# Antibody substitutions against an IS110 family transposase

The target is a bacterial IS110 family transposase, possibly just one domain of it: MTTNLLKSVILGVDSHPDIHVGAVINQTGKLLGTHIIQTNQSGYLELLDWALSFGILERAGIEGTGTFGAALTRYLIKNGIYVVEVNRPDRSKPRLEGKSDPLDAENAVRRM

The starting binder is an antibody Fv: VH: EVQLVESGGGLIQPGGSLRLSCVVSGFSLSSYSESWIRQAPGKGLEWVSVIYRLGSTRYADSVKGRFTISRDSSQNTLYLQMNSLRAEDTAVYYCARVHNGYAAWGQGTLVTVSS VL: DIQMTQSPSPLSASVGDRVTITCQASQDISYALNWYQQKPGKAPKLLIHDADDLDAGVPSRFSGSGSGTDFTFTISSLQPEDIATYYCQQAEGFPDTFGGGTKVEIK

Backbone model:
Amino acid sequence: MTTNLLKSVILGVDSHPDIHVGAVINQTGKLLGTHIIQTNQSGYLELLDWALSFGILERAGIEGTGTFGAALTRYLIKNGIYVVEVNRPDRSKPRLEGKSDPLDAENAVRRM
Amino acid sequence: EVQLVESGGGLIQPGGSLRLSCVVSGFSLSSYSESWIRQAPGKGLEWVSVIYRLGSTRYADSVKGRFTISRDSSQNTLYLQMNSLRAEDTAVYYCARVHNGYAAWGQGTLVTVSS
Amino acid sequence: DIQMTQSPSPLSASVGDRVTITCQASQDISYALNWYQQKPGKAPKLLIHDADDLDAGVPSRFSGSGSGTDFTFTISSLQPEDIATYYCQQAEGFPDTFGGGTKVEIK
């Protein structure tokens, strides 16, 4: 028999015109997953739904709440999620090939 | 106590249809995400489909277009409608609640697709 | 799809032995790895989530470690009731995928 209380998780989002990339971390800072959605209402639902599958969503950190992430921000607030704006990280450091979008989402959640 | 109980399995011919049911107790389906996971005889585990808390659904490529996951929250029942069944769909089908991985499972229902 | 490779399979050990099972992901999955125990005729049982967090009620002889692509599941002192098949499963990317399983037997 296994019964656990839902754990608290945090969503970080790196927003782009055509897609958003979400990352979920747990209370100890472990990355639990990443997820890419289209920048539209059905994608916002999917991202929120996916994030909620990990636990209680304590808050979401969104890059560009007034720009590319504005519609997602309004969507999350309408659904009762506490949203924090996350500043863009320093991009002078090298990036790994093929992993820039998930790394950007992870960095967004970690700057919260 | 959280419980999940599958039913609706049986022997069916290829091309046939079955609907699996998973009756839950100890929690509300509307509060969680739920998956169907299957295990062919003597084989490993394969994820089949998920319905998320707010109603989004996803399917494994092997079943997409043939299987439909749904639920009736008023009856605390999850469903898997399986159409156009193939021999390779033969498996024990489990329903499971998503909660830090698949923390609660039913005992499974056997679906055998054979002529 | 993210492929999960388990080894060894099968594994024979004596009561009291330290048992180690490994799981390798085809790409970086960070900590998004779960371990399950399945006894014959039974549903799987979650033992460990998020690579190293024991599920409630799981005996402390079970542990997990690792991140990225290489993960380890350990039974510190094998007991007769630990005869089962053990599966890893990644939850980082769609679709969820499982390792092929490791059957643990008492010799």

Residues are numbered sequentially along each chain, and binder residues are labelled heavy or light. The heavy chain's CDR-H2 lies against the target helix running from L45 to F54, while CDR-H3 reaches the target's N-terminal loop, N4 to K7. The light chain covers target K30 to T34, where a loop enters a strand. All structures and changes in binding described here are computed predictions, and none has been confirmed by measurement. Each round starts from the best design so far, called the baseline.

Round 1. Heavy N100D ranks about level with the baseline, which is retained. The asparagine hydrogen-bonds to target K7, and aspartate turns this into a salt bridge. Light E92 also gains a backbone bond to target T34, but heavy H99 and light D55 lose their hydrogen bonds to target N4. The gains and losses may simply cancel.

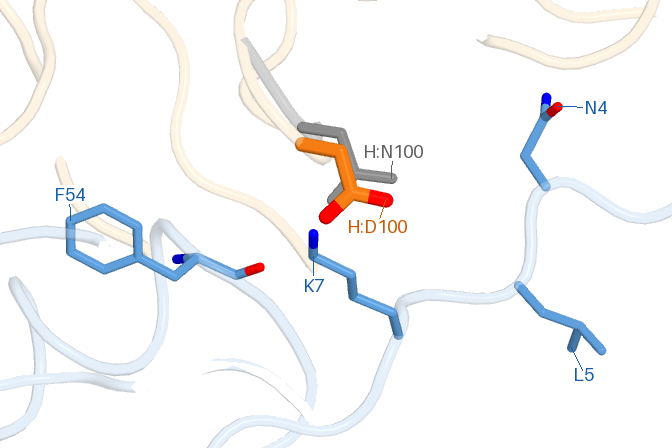
Heavy N100D near target N4, L5, K7 and F54, with the old side chain gray, the new one orange and the target blue. Each close-up shows one of several predicted models, with close polar atoms joined by dashes; a bond that most other predictions lack is treated as absent in the text.

Round 2. Heavy L54E with light Y31K scores far below the baseline and is dropped. The leucine rests on target L45, L48, D49 and L52, and the tyrosine lies against target K30. The variant has no reliable pose, so its contacts are unknown. Either substitution could be repulsive, since glutamate would sit among leucines beside an aspartate, and lysine beside another lysine.

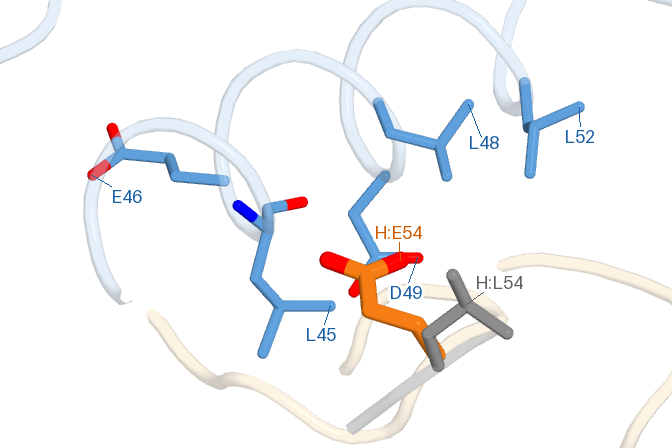
Heavy L54E laid onto the earlier pose, with target L45, E46, L48, D49 and L52.

Round 3. Light Y31V is a poorer predicted binder and is not kept. Besides touching target K30, the tyrosine pairs its backbone with that of target L31. The model cannot place the variant with confidence. A short, branched valine probably covers less of the lysine's long side chain than a ring does.

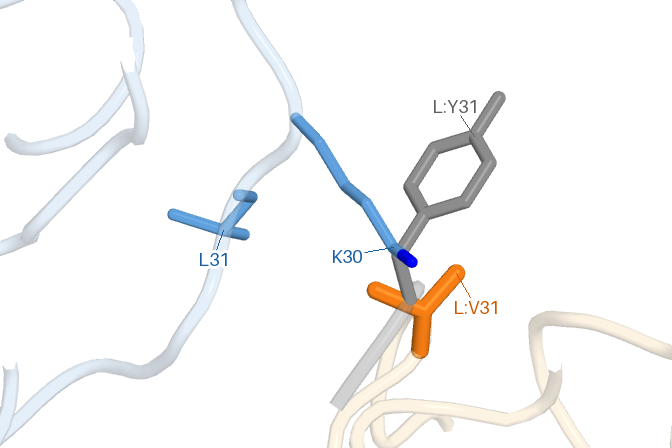
Light Y31V beside target K30 and L31.

Round 4. Light F94L ranks better and becomes the baseline. Neither side chain at this CDR-L3 position touches the target consistently, and heavy H99 actually loses contacts with target N4 and L5. The contacts do not explain the improvement.

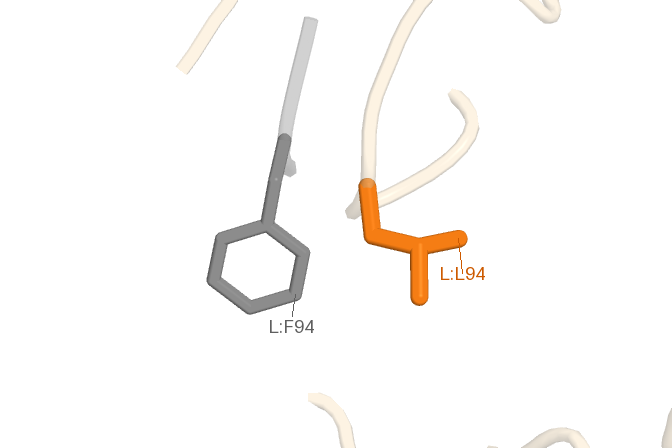
Light F94L, with no target residue close enough to be drawn.

Round 5. Heavy R53W with light A32V is far less likely to bind, by the model, and the baseline stands. The arginine only grazes target D49 and L52, while the alanine sits against target L32. No dependable pose emerges. Crowding by the broad tryptophan or the branched valine is plausible, but their effects cannot be separated.

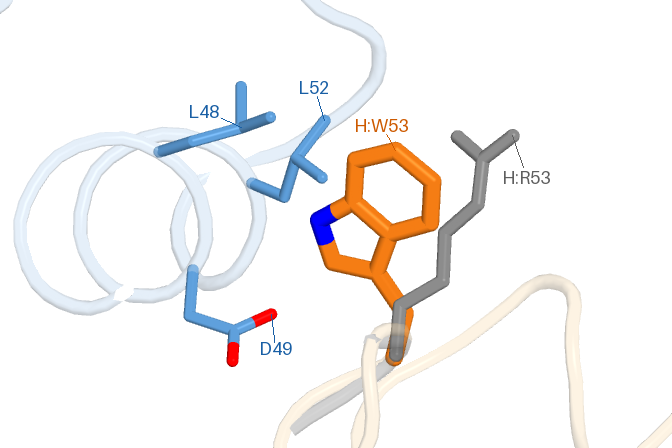
Heavy R53W overlaid on the earlier pose, near target L48, D49 and L52.

Round 6. Heavy Y52H with light D50S ranks far worse and is discarded. The tyrosine lies across target D49 and S53. The aspartate hydrogen-bonds to target N26, touches L32 and makes a backbone bond with K30. The variant's placement is uncertain, but smaller side chains might weaken the hold on either patch.

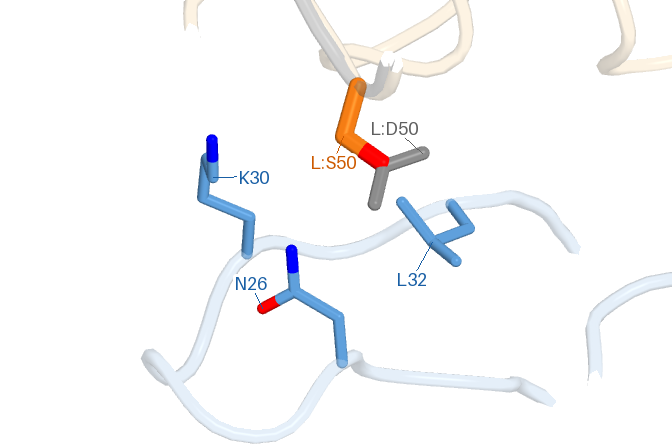
Light D50S laid onto the earlier pose, with target N26, K30 and L32.

Round 7. Heavy A103F with light A32V scores far below the baseline, so neither is kept. Heavy A103 has no lasting target contact, light A32 meets target L32, and the variant again lacks a trustworthy pose. Light A32V has now appeared in two large losses. This suggests a tight space, although both times another substitution could be responsible.

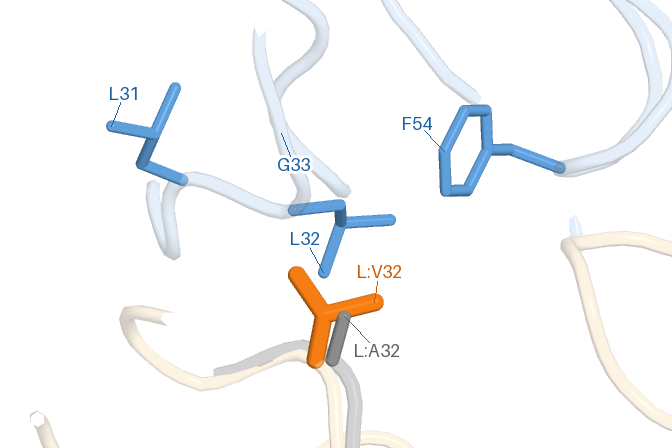
Light A32V overlaid on the earlier pose, among target L31, L32, G33 and F54.

Round 8. Heavy L54F is a far poorer predicted binder and is set aside. The leucine nestles among target L45, L48 and L52, whereas the variant cannot be positioned reliably. Phenylalanine is also hydrophobic, so this single substitution suggests that the patch selects for size and shape as well.

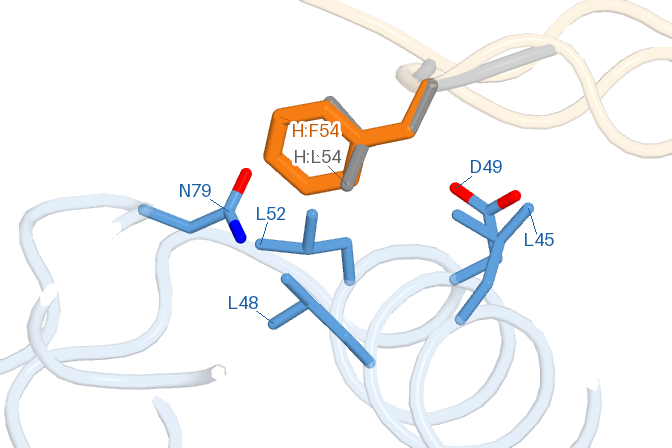
Heavy L54F laid onto the earlier pose, with target L45, L48, D49, L52 and N79.

Round 9. With heavy Y52G and light D52N, the design ranks far worse, and the baseline is unchanged. Glycine removes the ring that covers target D49 and S53, and asparagine removes the charge that pairs with target K30. The model finds no convincing pose, and either loss could account for that.

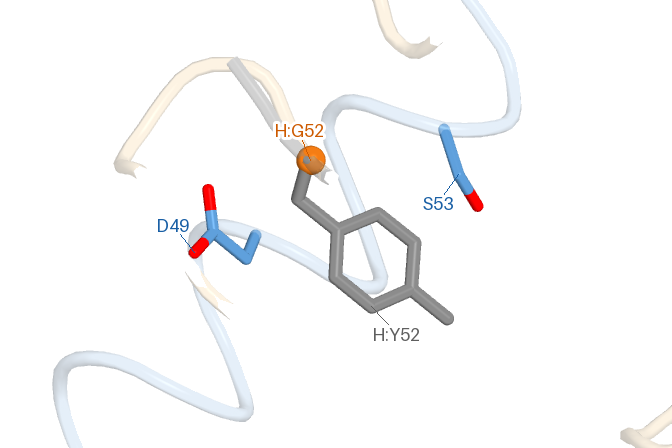
Heavy Y52G overlaid on the earlier pose, beside target D49 and S53.

Round 10. Light S30Y with light A91L scores far above the baseline and replaces it. The serine touches only target L31, while the tyrosine extends across L31, G33 and T34. Light position 91 just brushes target F54 both before and after. Heavy H99 gains a hydrogen bond to the backbone of target K7, though CDR-H2 gives up some contact with the helix. A flat ring suits a strand surface left open by glycine, making tyrosine the likelier contributor, but neither substitution is tested alone.

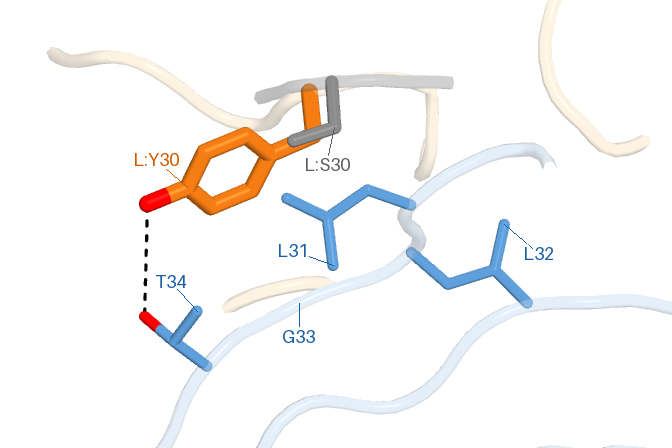
Light S30Y with target L31, L32, G33 and T34.

Round 11. Heavy N100F is less likely to bind, by the model, and is not adopted. In this baseline, the asparagine touches target F54 and makes a backbone-to-backbone hydrogen bond with S53. Phenylalanine instead lies against target L6, K7, S8 and G55. The bond to S53 disappears, as does the one from heavy H99 to target K7. The wider contact apparently does not repay those losses.

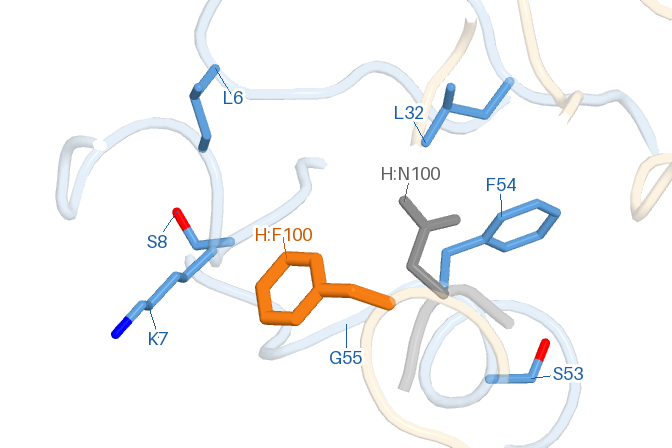
Heavy N100F among target L6, K7, S8, S53, F54 and G55.

Round 12. Heavy H99V with light Y31D ranks far worse and is dropped. The histidine contacts target L6, K7 and G55 and hydrogen-bonds to the K7 backbone. Valine, with no polar side-chain atoms, keeps only L6. The aspartate preserves the tyrosine's contacts with target K30 and L31. The visible damage is thus at heavy 99, although losing the light-chain ring may also matter.

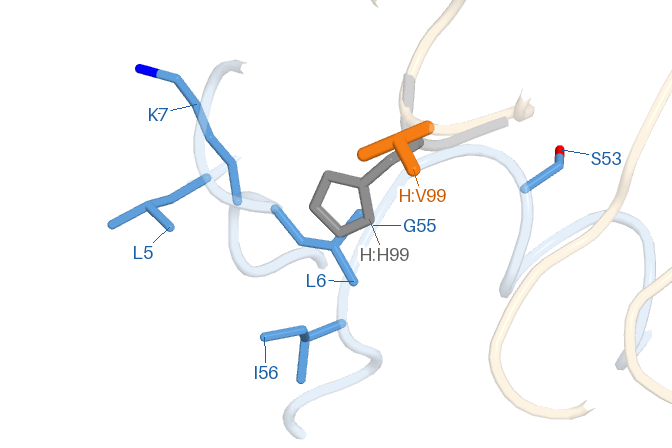
Heavy H99V near target L5, L6, K7, S53, G55 and I56.

Round 13. Heavy N100L with light E92D is a far poorer predicted binder, and the baseline holds. Leucine touches target K7 but loses the asparagine's contacts with S53 and F54, echoing round 11. The shorter aspartate still bonds to the backbone of target T34 but no longer reaches G33. A new salt bridge between light D50 and target K7 evidently does not compensate.

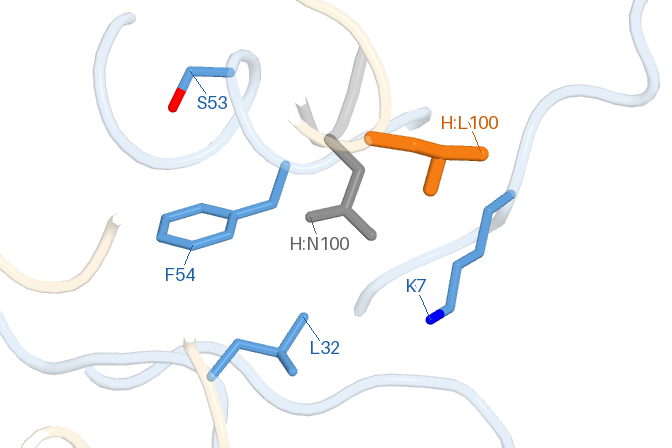
Heavy N100L with target K7, L32, S53 and F54.

Round 14. Heavy H99V with light E92A scores below the baseline and is not carried forward. Valine retains target L6 and G55 this time, but again loses K7. Alanine gives up the glutamate's contact with target G33 and its bond to T34, and only skims L32 and W50. Each substitution removes a hydrogen bond to the target backbone, so both may contribute.

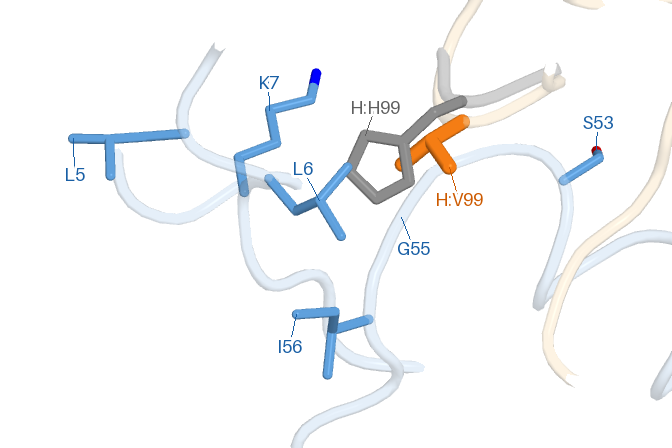
Heavy H99V beside target L5, L6, K7, S53, G55 and I56.

Round 15. Heavy Y52F with heavy R53Q ranks better, giving a new baseline. Phenylalanine covers target D49 and S53 as tyrosine does, so the hydroxyl seems dispensable. Glutamine settles against target L52, which arginine hardly reaches. Heavy L54 also regains target L52, and heavy S56 recovers its backbone bond with target D49. The loop appears to fit the helix more closely, though the credit belongs to the pair.

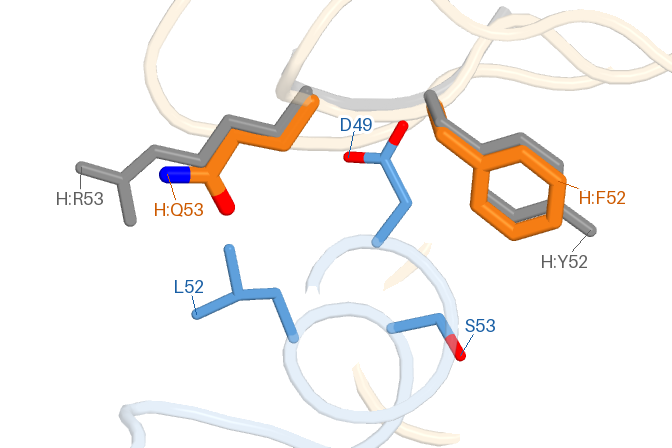
Heavy Y52F and heavy R53Q with target D49, L52 and S53.

Round 16. Heavy E34I with heavy Y102K is a poorer predicted binder and is not kept. Neither original residue has a steady target contact, nor does the isoleucine. The lysine reaches target L6, but heavy H99 loses its hold on target K7 and heavy V98 leaves target S53. Despite a few new contacts elsewhere, CDR-H3 seems less well seated.

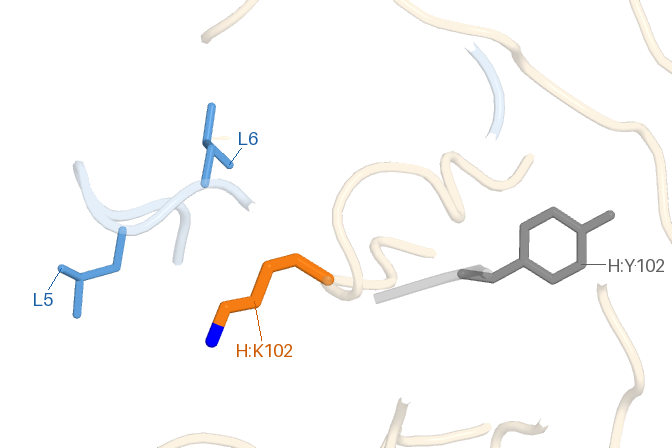
Heavy Y102K near target L5 and L6, with the old binder laid onto the new pose.

Round 17. Heavy Y102K alone also ranks worse, leaving the baseline in place. The lysine now touches target L5, and the same contacts of heavy V98 and H99 vanish. This substitution is therefore enough to disturb them. The tyrosine may support the loop's shape without itself gripping the target.

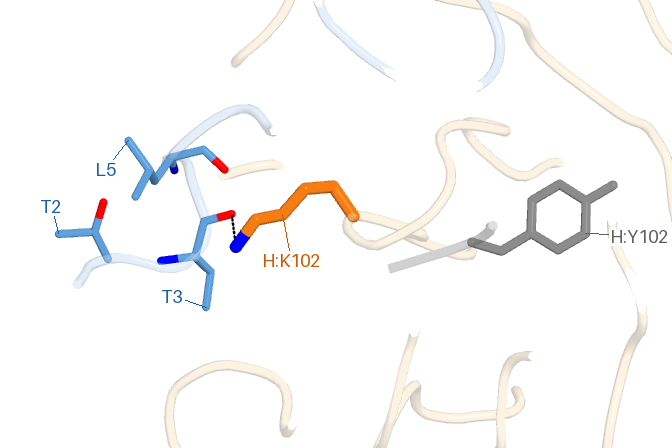
Heavy Y102K near target T2, T3 and L5, with the old binder laid onto the new pose.

The best design overall comes from round 15 and carries heavy Y52F and R53Q with light S30Y, A91L and F94L. It ranks far better than the start, and its interface is modelled with confidence.

Its sequence is: VH: EVQLVESGGGLIQPGGSLRLSCVVSGFSLSSYSESWIRQAPGKGLEWVSVIFQLGSTRYADSVKGRFTISRDSSQNTLYLQMNSLRAEDTAVYYCARVHNGYAAWGQGTLVTVSS VL: DIQMTQSPSPLSASVGDRVTITCQASQDIYYALNWYQQKPGKAPKLLIHDADDLDAGVPSRFSGSGSGTDFTFTISSLQPEDIATYYCQQLEGLPDTFGGGTKVEIK

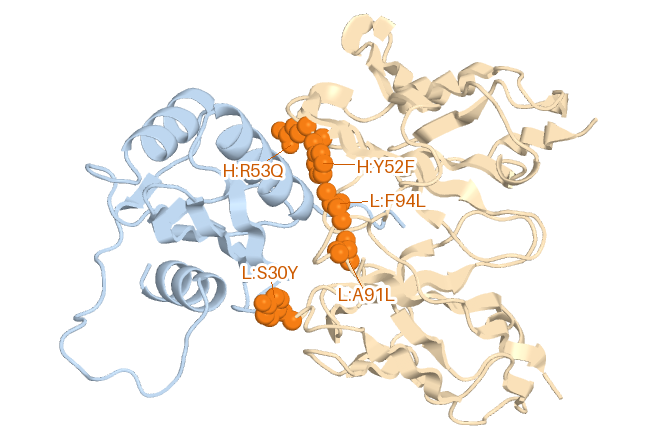
The whole final complex, with the target pale blue, the binder pale orange and the side chains that differ from the start as orange spheres.

On the target helix, the predictions favor leucine at heavy 54 among target L45, L48 and L52, and a six-membered ring at heavy 52, paired with glutamine at heavy 53. Heavy S56 and R58 add polar links to target D49 and E46. In CDR-H3, they favor heavy H99 bonding to the backbone of target K7, a small polar residue at heavy 100, and tyrosine at heavy 102.

Along target K30 to T34, the favored design has tyrosines at light 30 and 31, a small alanine at light 32, and a glutamate at light 92 long enough to span target G33 and T34. Light D50 bonds to target N26, while light D52 and D53 pair with target K30. Leucines at light 91 and 94 are retained, though contacts do not explain their value.

The predictions argue against phenylalanine at heavy 54 or 100, valine at light 31 and lysine at heavy 102. With less certainty, because these changes come only in pairs, they also discourage a charge at heavy 54, valine at heavy 99 or light 32, and shorter side chains at heavy 52 or light 92.